User: Which surface does this nanobody cover on its target, a hemerythrin-like domain-containing protein from Pseudomonadota?

Target: MTTTQASTSARSSKTKAGSKAGRRNARAAAKPADAIKLLKDDHRQVKAWFKEYESLEEDAKKQAMAEQICLALTVHTQIEEEVFYPAIRKAIDDDDMLDEAEVEHASAKQLIAEIRAMKAGERLFDAKVTVLGEYIAHHVEEEETEMFPEAREAKVDLKALGAQMAERKAELMARARPN

Starting nanobody: QVQLVESGGGLVQAGGSLRLSCAVSGRTSSIYNAGWFRQAPGKEREFVATILWYGTSTLYADSVKGRFTISRDTAKNMVFLQMNSLKIEDTALYYCAVGDLLNILGFENPANIDYWGQGTQVTVSS

In silico complex, binder last:
Amino acid sequence: MTTTQASTSARSSKTKAGSKAGRRNARAAAKPADAIKLLKDDHRQVKAWFKEYESLEEDAKKQAMAEQICLALTVHTQIEEEVFYPAIRKAIDDDDMLDEAEVEHASAKQLIAEIRAMKAGERLFDAKVTVLGEYIAHHVEEEETEMFPEAREAKVDLKALGAQMAERKAELMARARPN
Amino acid sequence: QVQLVESGGGLVQAGGSLRLSCAVSGRTSSIYNAGWFRQAPGKEREFVATILWYGTSTLYADSVKGRFTISRDTAKNMVFLQMNSLKIEDTALYYCAVGDLLNILGFENPANIDYWGQGTQVTVSS
Repeated sequence: MTTTQASTSARSSKTKAGSKAGRRNARAAAKPADAIKLLKDDHRQVKAWFKEYESLEEDAKKQAMAEQICLALTVHTQIEEEVFYPAIRKAIDDDDMLDEAEVEHASAKQLIAEIRAMKAGERLFDAKVTVLGEYIAHHVEEEETEMFPEAREAKVDLKALGAQMAERKAELMARARPN
Repeated sequence: QVQLVESGGGLVQAGGSLRLSCAVSGRTSSIYNAGWFRQAPGKEREFVATILWYGTSTLYADSVKGRFTISRDTAKNMVFLQMNSLKIEDTALYYCAVGDLLNILGFENPANIDYWGQGTQVTVSS
């Protein structure tokens, strides 16, 4: 975008830069997001991918989407456990809610590992992706209807936490890949 | 902020093989998908292949399935396209492309591509 491919690119006809505003706004993360907005954006994206998965017929596309979902969830749960939950646990007097969330993370991680060890087209692959989606939807609903409202009322610097989480997310994305 | 440089194009007889390379530099930590497009004279730029940068999943255009193989080397920040059983219809300017939005299915649409290379010409002769 910027100065990158300007001299050579198919996108260097810069006079049309505005045509990608929607995608650019989401990708650029141009405005600092608070911690809760960052998490809710991830939730919305993953929910959309699970819904898109339902309509896929080709095994190659199923495989690619499932890998993408599992990658995103692995990173998402890790930034919650390393950064978000510890900060929220200090601010909210509700350890049971956070303990429950961690147990739900463990269940999701088990299913993610099973899916990643399989190939699309195997008998149980679609069923496991479906069940993972159900686990995530339940977990997300509890976070968004219970945990996040309490976090917003607590004295947590959600913008600073969001910046910390965004930086950690970038690090984890770079390290969690098979090479 | 990301630069792409293709190489490996050239003239080859139908049935032959070529291997394209693309060096990716700059802010590569935000790259989630990489791939190849091509544009024949008078035609629109069309999708060829993509790979999840931090994964193993690949997708191919129907016209190249079984003949082309995309791969990458994340340690060297390289993307490759092995082209076998080349046909005259494969003649085109081949572009390396990367996207910083994690959406491998959306990569097939050139409007979703953030960074393009300059292209390398592949010419298949009878």

Advisor: It covers a mostly helical patch around target A60 to Q68, plus M173 and A174 near the C-terminus, mainly through CDR2 and CDR3. Numbering is sequential along each chain, with no antibody scheme. The structures and binding outcomes are all computed, with no measured affinities behind them.

User: What does L59K/P110R do to the starting binder?

Advisor: It is predicted to weaken binding greatly, leaving no reliable pose. CDR2's L59 lies against target A60, K61 and A64, while CDR3's P110 has no stable contact. Lysine may suit those alanines and the positive K61 poorly, though either substitution could be responsible.

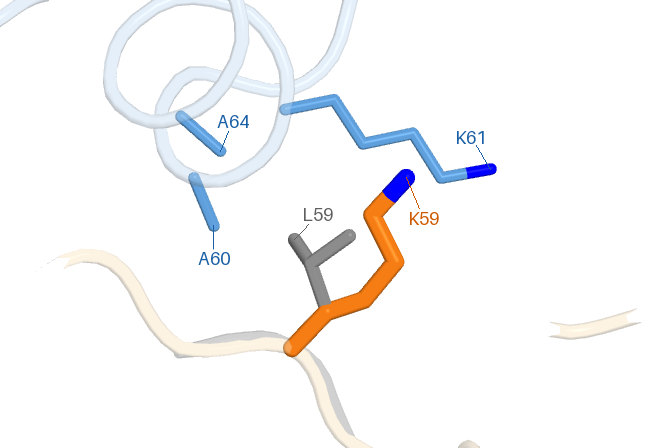
L59K on the earlier pose by target A60, K61 and A64, with old side chains gray, new ones orange and target residues blue. Throughout, dashed lines are the polar contacts of just the one model drawn; the description keeps to bonds found in a majority of the models.

User: And S57P/I113L?

Advisor: This candidate scores far below the start and cannot be placed confidently. Binder S57 rests on target A64 and hydrogen-bonds to E67 through both backbone and side chain. Proline lacks the amide hydrogen and the hydroxyl, making it a likelier cause than the change at CDR3's I113, which has no steady target contact.

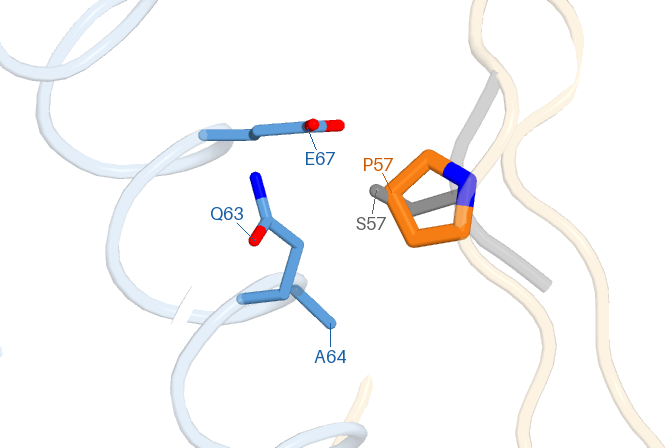
S57P beside target Q63, A64 and E67.

User: What about S57N alone?

Advisor: Predicted binding is sharply reduced, with no dependable pose. Asparagine can hydrogen-bond but is larger, so the spot by target A64 and E67 probably needs serine's size and geometry.

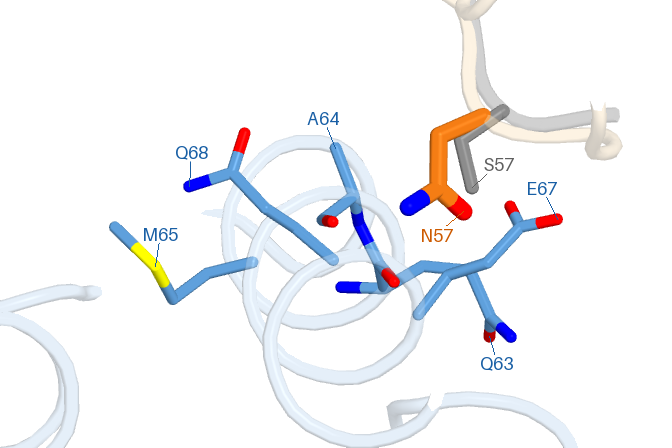
S57N on the earlier pose, near target Q63, A64, E67 and Q68.

User: How does Y54F/L105F fare?

Advisor: It is a much poorer predicted binder, and its placement is uncertain. CDR2's Y54 touches target A174, and CDR3's L105 nestles among target E52, L56, K61 and M65. Losing the hydroxyl or crowding that hollow with a ring could each matter.

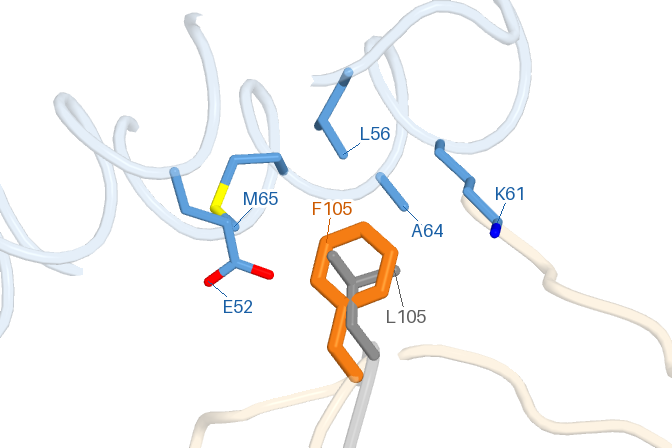
L105F among target E52, L56, K61, A64 and M65.

User: What happens with G55E?

Advisor: The candidate is predicted to bind far more weakly, without a clear pose. CDR2's G55 only grazes target E67, R177 and P178. Glutamate adds bulk and negative charge near E67, and may restrict a turn that glycine allows.

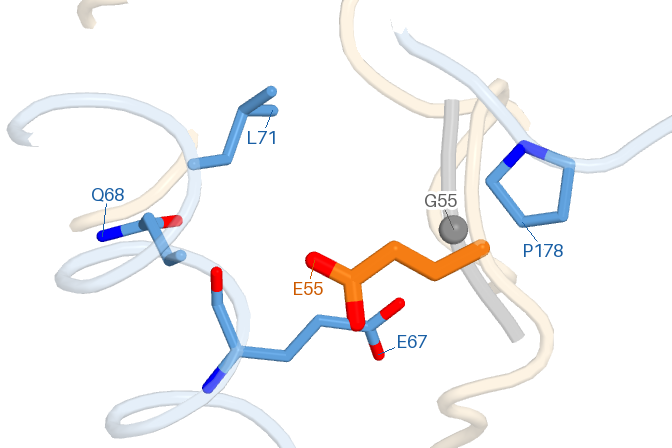
G55E on the earlier pose, near target E67, L71 and P178.

User: And Y54S/G55R?

Advisor: This pair also scores far below the start, with no trustworthy pose. Serine removes the ring that meets target A174, and arginine brings a long, positive side chain near target R177. Their effects cannot be separated.

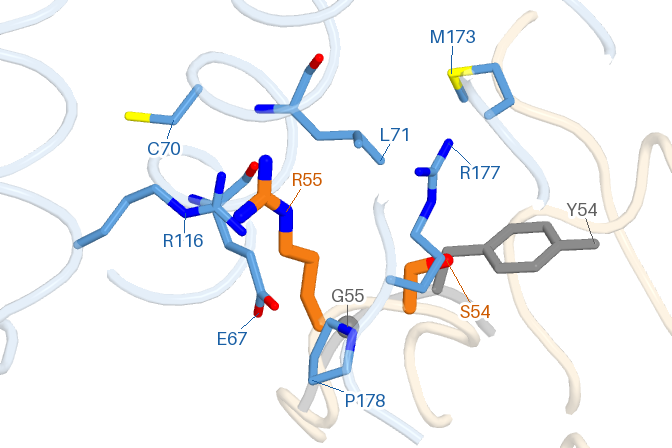
Y54S/G55R on the earlier pose, near target E67, L71, M173 and R177.

User: What does L102Y/L105R do in CDR3?

Advisor: Predicted binding drops steeply, and no convincing pose emerges. Binder L102 just brushes target Q68, whereas L105 sits against target L56, K61 and M65. Charge in that largely nonpolar hollow is plausibly costly, though the tyrosine may contribute.

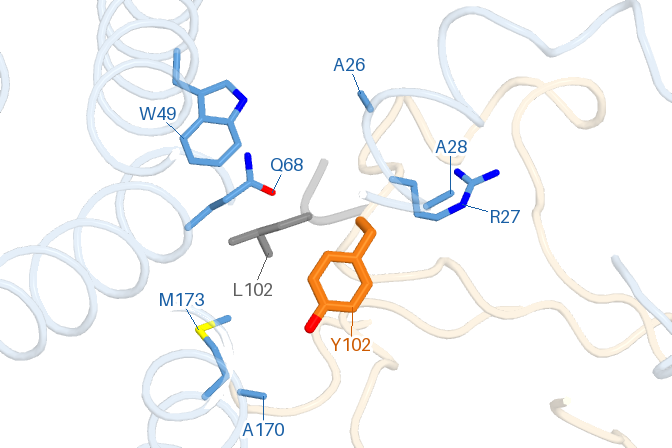
L102Y on the earlier pose, near target W49, Q68 and M173.

User: How about Y54F/G55S?

Advisor: It is predicted to bind much more weakly, again without a settled pose. The ring facing target A174 loses its hydroxyl, and the glycine near target E67 gains a side chain. Both changes are small, suggesting that this CDR2 turn has little tolerance.

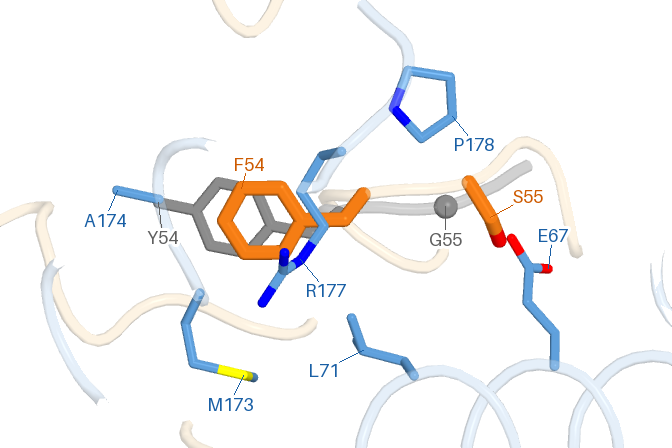
Y54F/G55S on the earlier pose, near target E67, M173, A174 and P178.

User: What comes of R27K/L101Y?

Advisor: Predicted binding is greatly improved, and this becomes the running best. Neither binder position, 27 in CDR1 or 101 in CDR3, contacts the target steadily before or after. The pose shifts, but the contacts neither explain the gain nor assign it to one substitution.

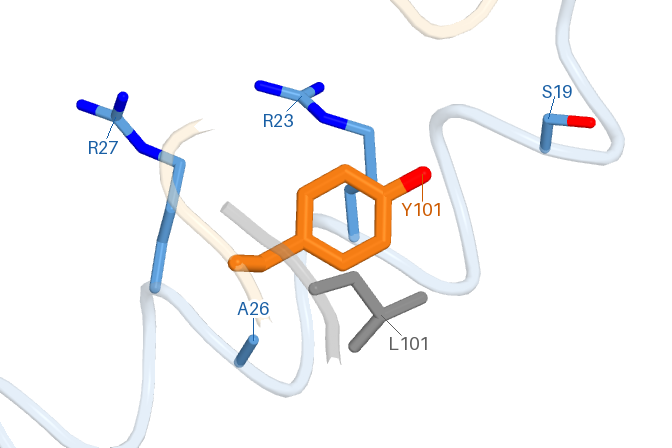
L101Y with target S19, R23, A26 and R27.

User: What if D100V is added?

Advisor: It is predicted to strengthen binding and joins the running best. The pose moves, yet neither aspartate nor valine at this CDR3 position makes a lasting target contact. An effect on loop shape is possible, but only an inference.

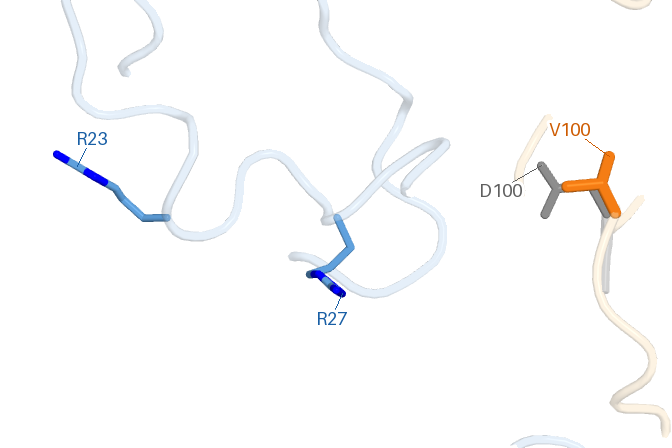
D100V with target R23 and R27.

User: And N103D on top of that?

Advisor: It scores below the running best and is not kept. CDR3's N103 forms a backbone hydrogen bond to target Q68. In a shifted pose, D103 instead makes a salt bridge with target R23 and touches W49, an exchange that apparently does not pay here.

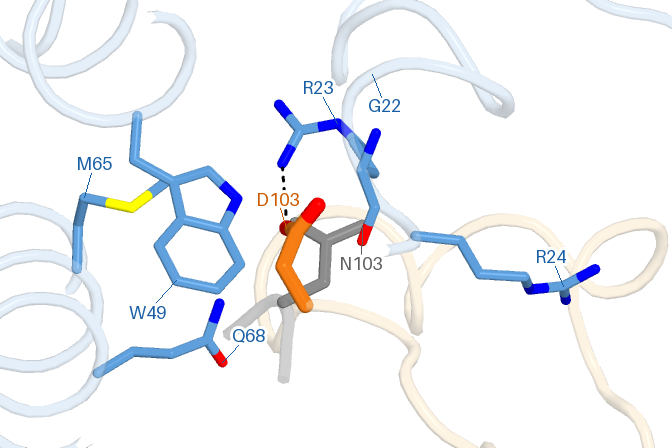
N103D with target R23, W49 and Q68.

User: How does G55E fare in this background?

Advisor: It is a far poorer predicted binder than the running best. Where glycine skims target E67 and P178, glutamate presses against E67 and L71 and forms a salt bridge with R116. The pose shifts and binder L52 gains contact with target Q68, but repulsion from E67 probably helps outweigh these additions.

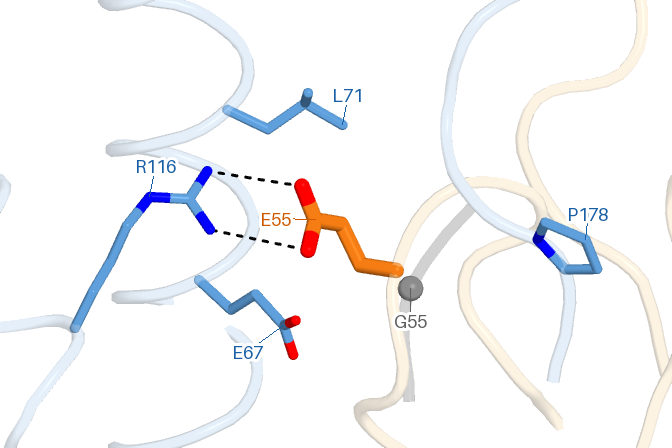
G55E among target E67, L71, R116 and P178.

User: What about L59I/L105W?

Advisor: This candidate is predicted to weaken binding severely, and the pose becomes unreliable. Isoleucine changes the branching against target A60, K61 and A64, while tryptophan may overfill the hollow at target L56, K61 and M65. Either could spoil the fit.

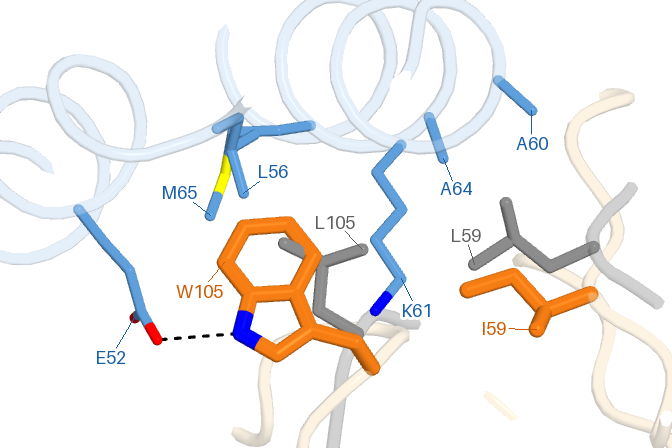
L59I/L105W against target L56, A60, K61, A64 and M65.

User: And S57N/Y101F?

Advisor: It scores far below the running best, with no credible pose. In the running best, binder Y101 touches target S7, and S57 still hydrogen-bonds to target E67. S57N alone is very damaging in the starting design, so this says little about phenylalanine.

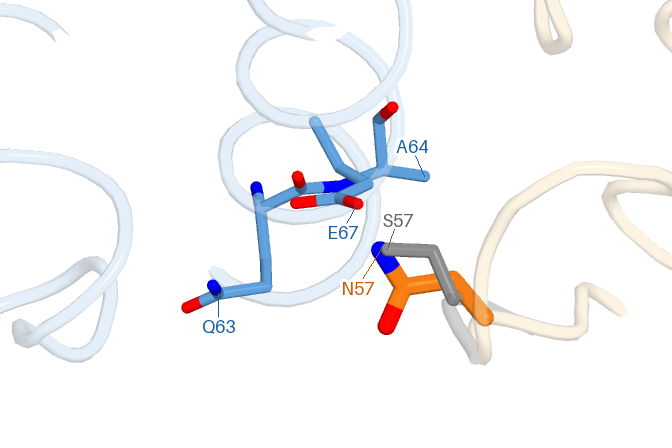
S57N beside target Q63, A64 and E67.

User: What does Y32Q/N103D do?

Advisor: The pair is predicted to bind more tightly and becomes the running best. CDR1's Q32 stays against target M173, as tyrosine does, and D103 now retains the backbone bond to target Q68. With the pose shifted, binder Y54 gains a hydrogen bond to the backbone of target A174, and binder L102 reaches target A72. Since N103D alone scores lower, Y32Q seems to make the difference, though it is untested without D103.

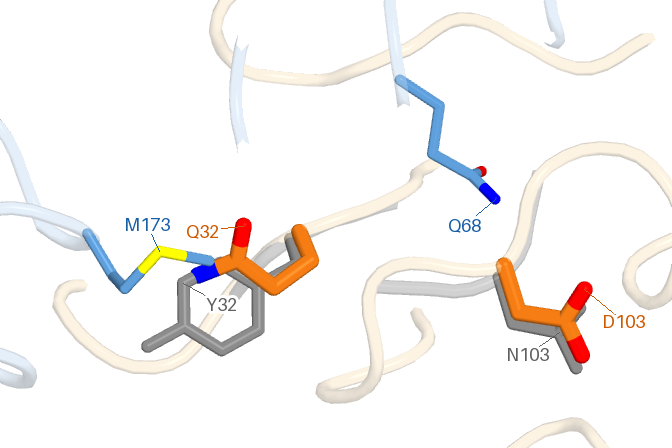
Y32Q/N103D with target Q68 and M173.

User: How does T28M/L105F compare?

Advisor: Predicted binding is reduced, so neither substitution is kept. CDR1 position 28 has no steady target contact either way, while F105 keeps target K61 and M65 but trades L56 for A64. As the pose shifts, binder Y54, L59 and L102 lose target M173, A60 and W49, respectively. Binder L102 gains target L71 and binder N112 hydrogen-bonds to target R23, apparently without compensating. The larger ring is the likelier cause.

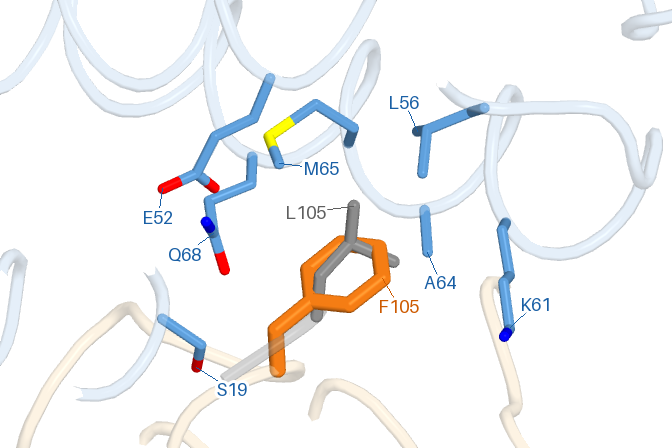
L105F among target L56, K61, A64 and M65.

User: And Q32I/I104G?

Advisor: It is a much poorer predicted binder, with no well-defined pose. Binder Q32 contacts target M173, while CDR3's I104 covers target A64 and makes a backbone hydrogen bond to Q68. Glycine removes that cover and may loosen the loop, although Q32I could share the blame.

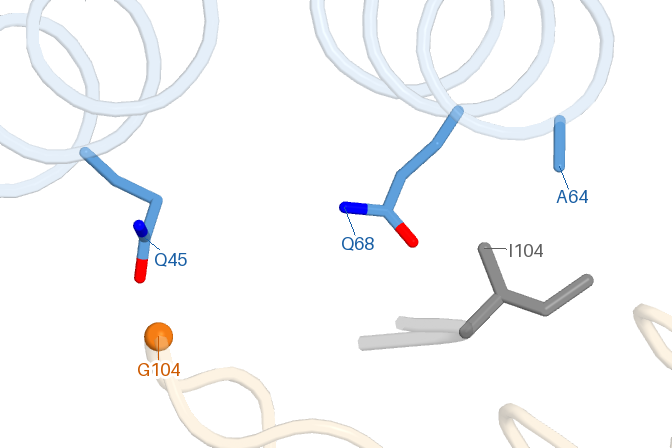
I104G on the earlier pose, near target Q45, A64 and Q68.

User: Which design is best overall?

Advisor: The one carrying R27K/Y32Q/D100V/L101Y/N103D, which is predicted to bind far more tightly than the start and has a confidently modelled interface.

Final nanobody: QVQLVESGGGLVQAGGSLRLSCAVSGKTSSIQNAGWFRQAPGKEREFVATILWYGTSTLYADSVKGRFTISRDTAKNMVFLQMNSLKIEDTALYYCAVGVYLDILGFENPANIDYWGQGTQVTVSS

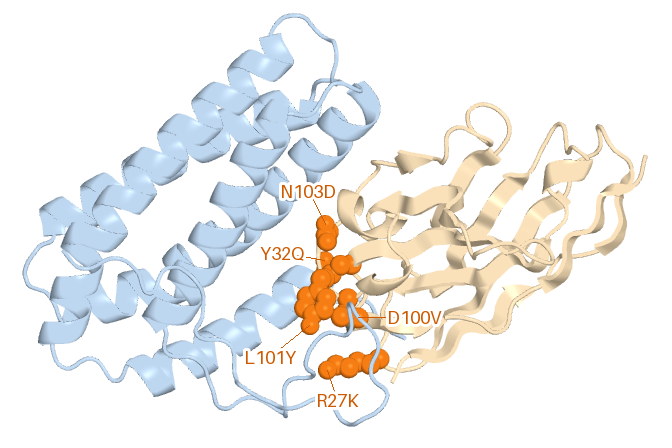
The final complex, with the target pale blue, the binder pale orange and side chains that differ from the start as orange spheres.

User: What does this target want from a binder?

Advisor: The predictions favor hydrogen bonds to target E67 and Q68, surrounded by snug nonpolar packing. Binder T56 and S57 engage E67, with small, polar serine preferred at 57, while the backbones of D103 and I104 hold Q68. Aliphatic binder side chains supply the packing: L59 on target A60, K61 and A64, I104 on A64, L105 on L56, K61 and M65, and L102 on W49, Q68, A72 and M173. At the edges, binder Y54 offers a ring and a hydrogen bond to target A174, Q32 meets target M173, and framework K65 pairs with target E58.

The predictions also favor keeping K27, V100 and Y101, for reasons the contacts leave unclear, and D103 only alongside Q32. They argue against replacing binder G55 or S57, and against bulk or charge at 59 and 105, although the evidence at those last two positions comes only from paired substitutions.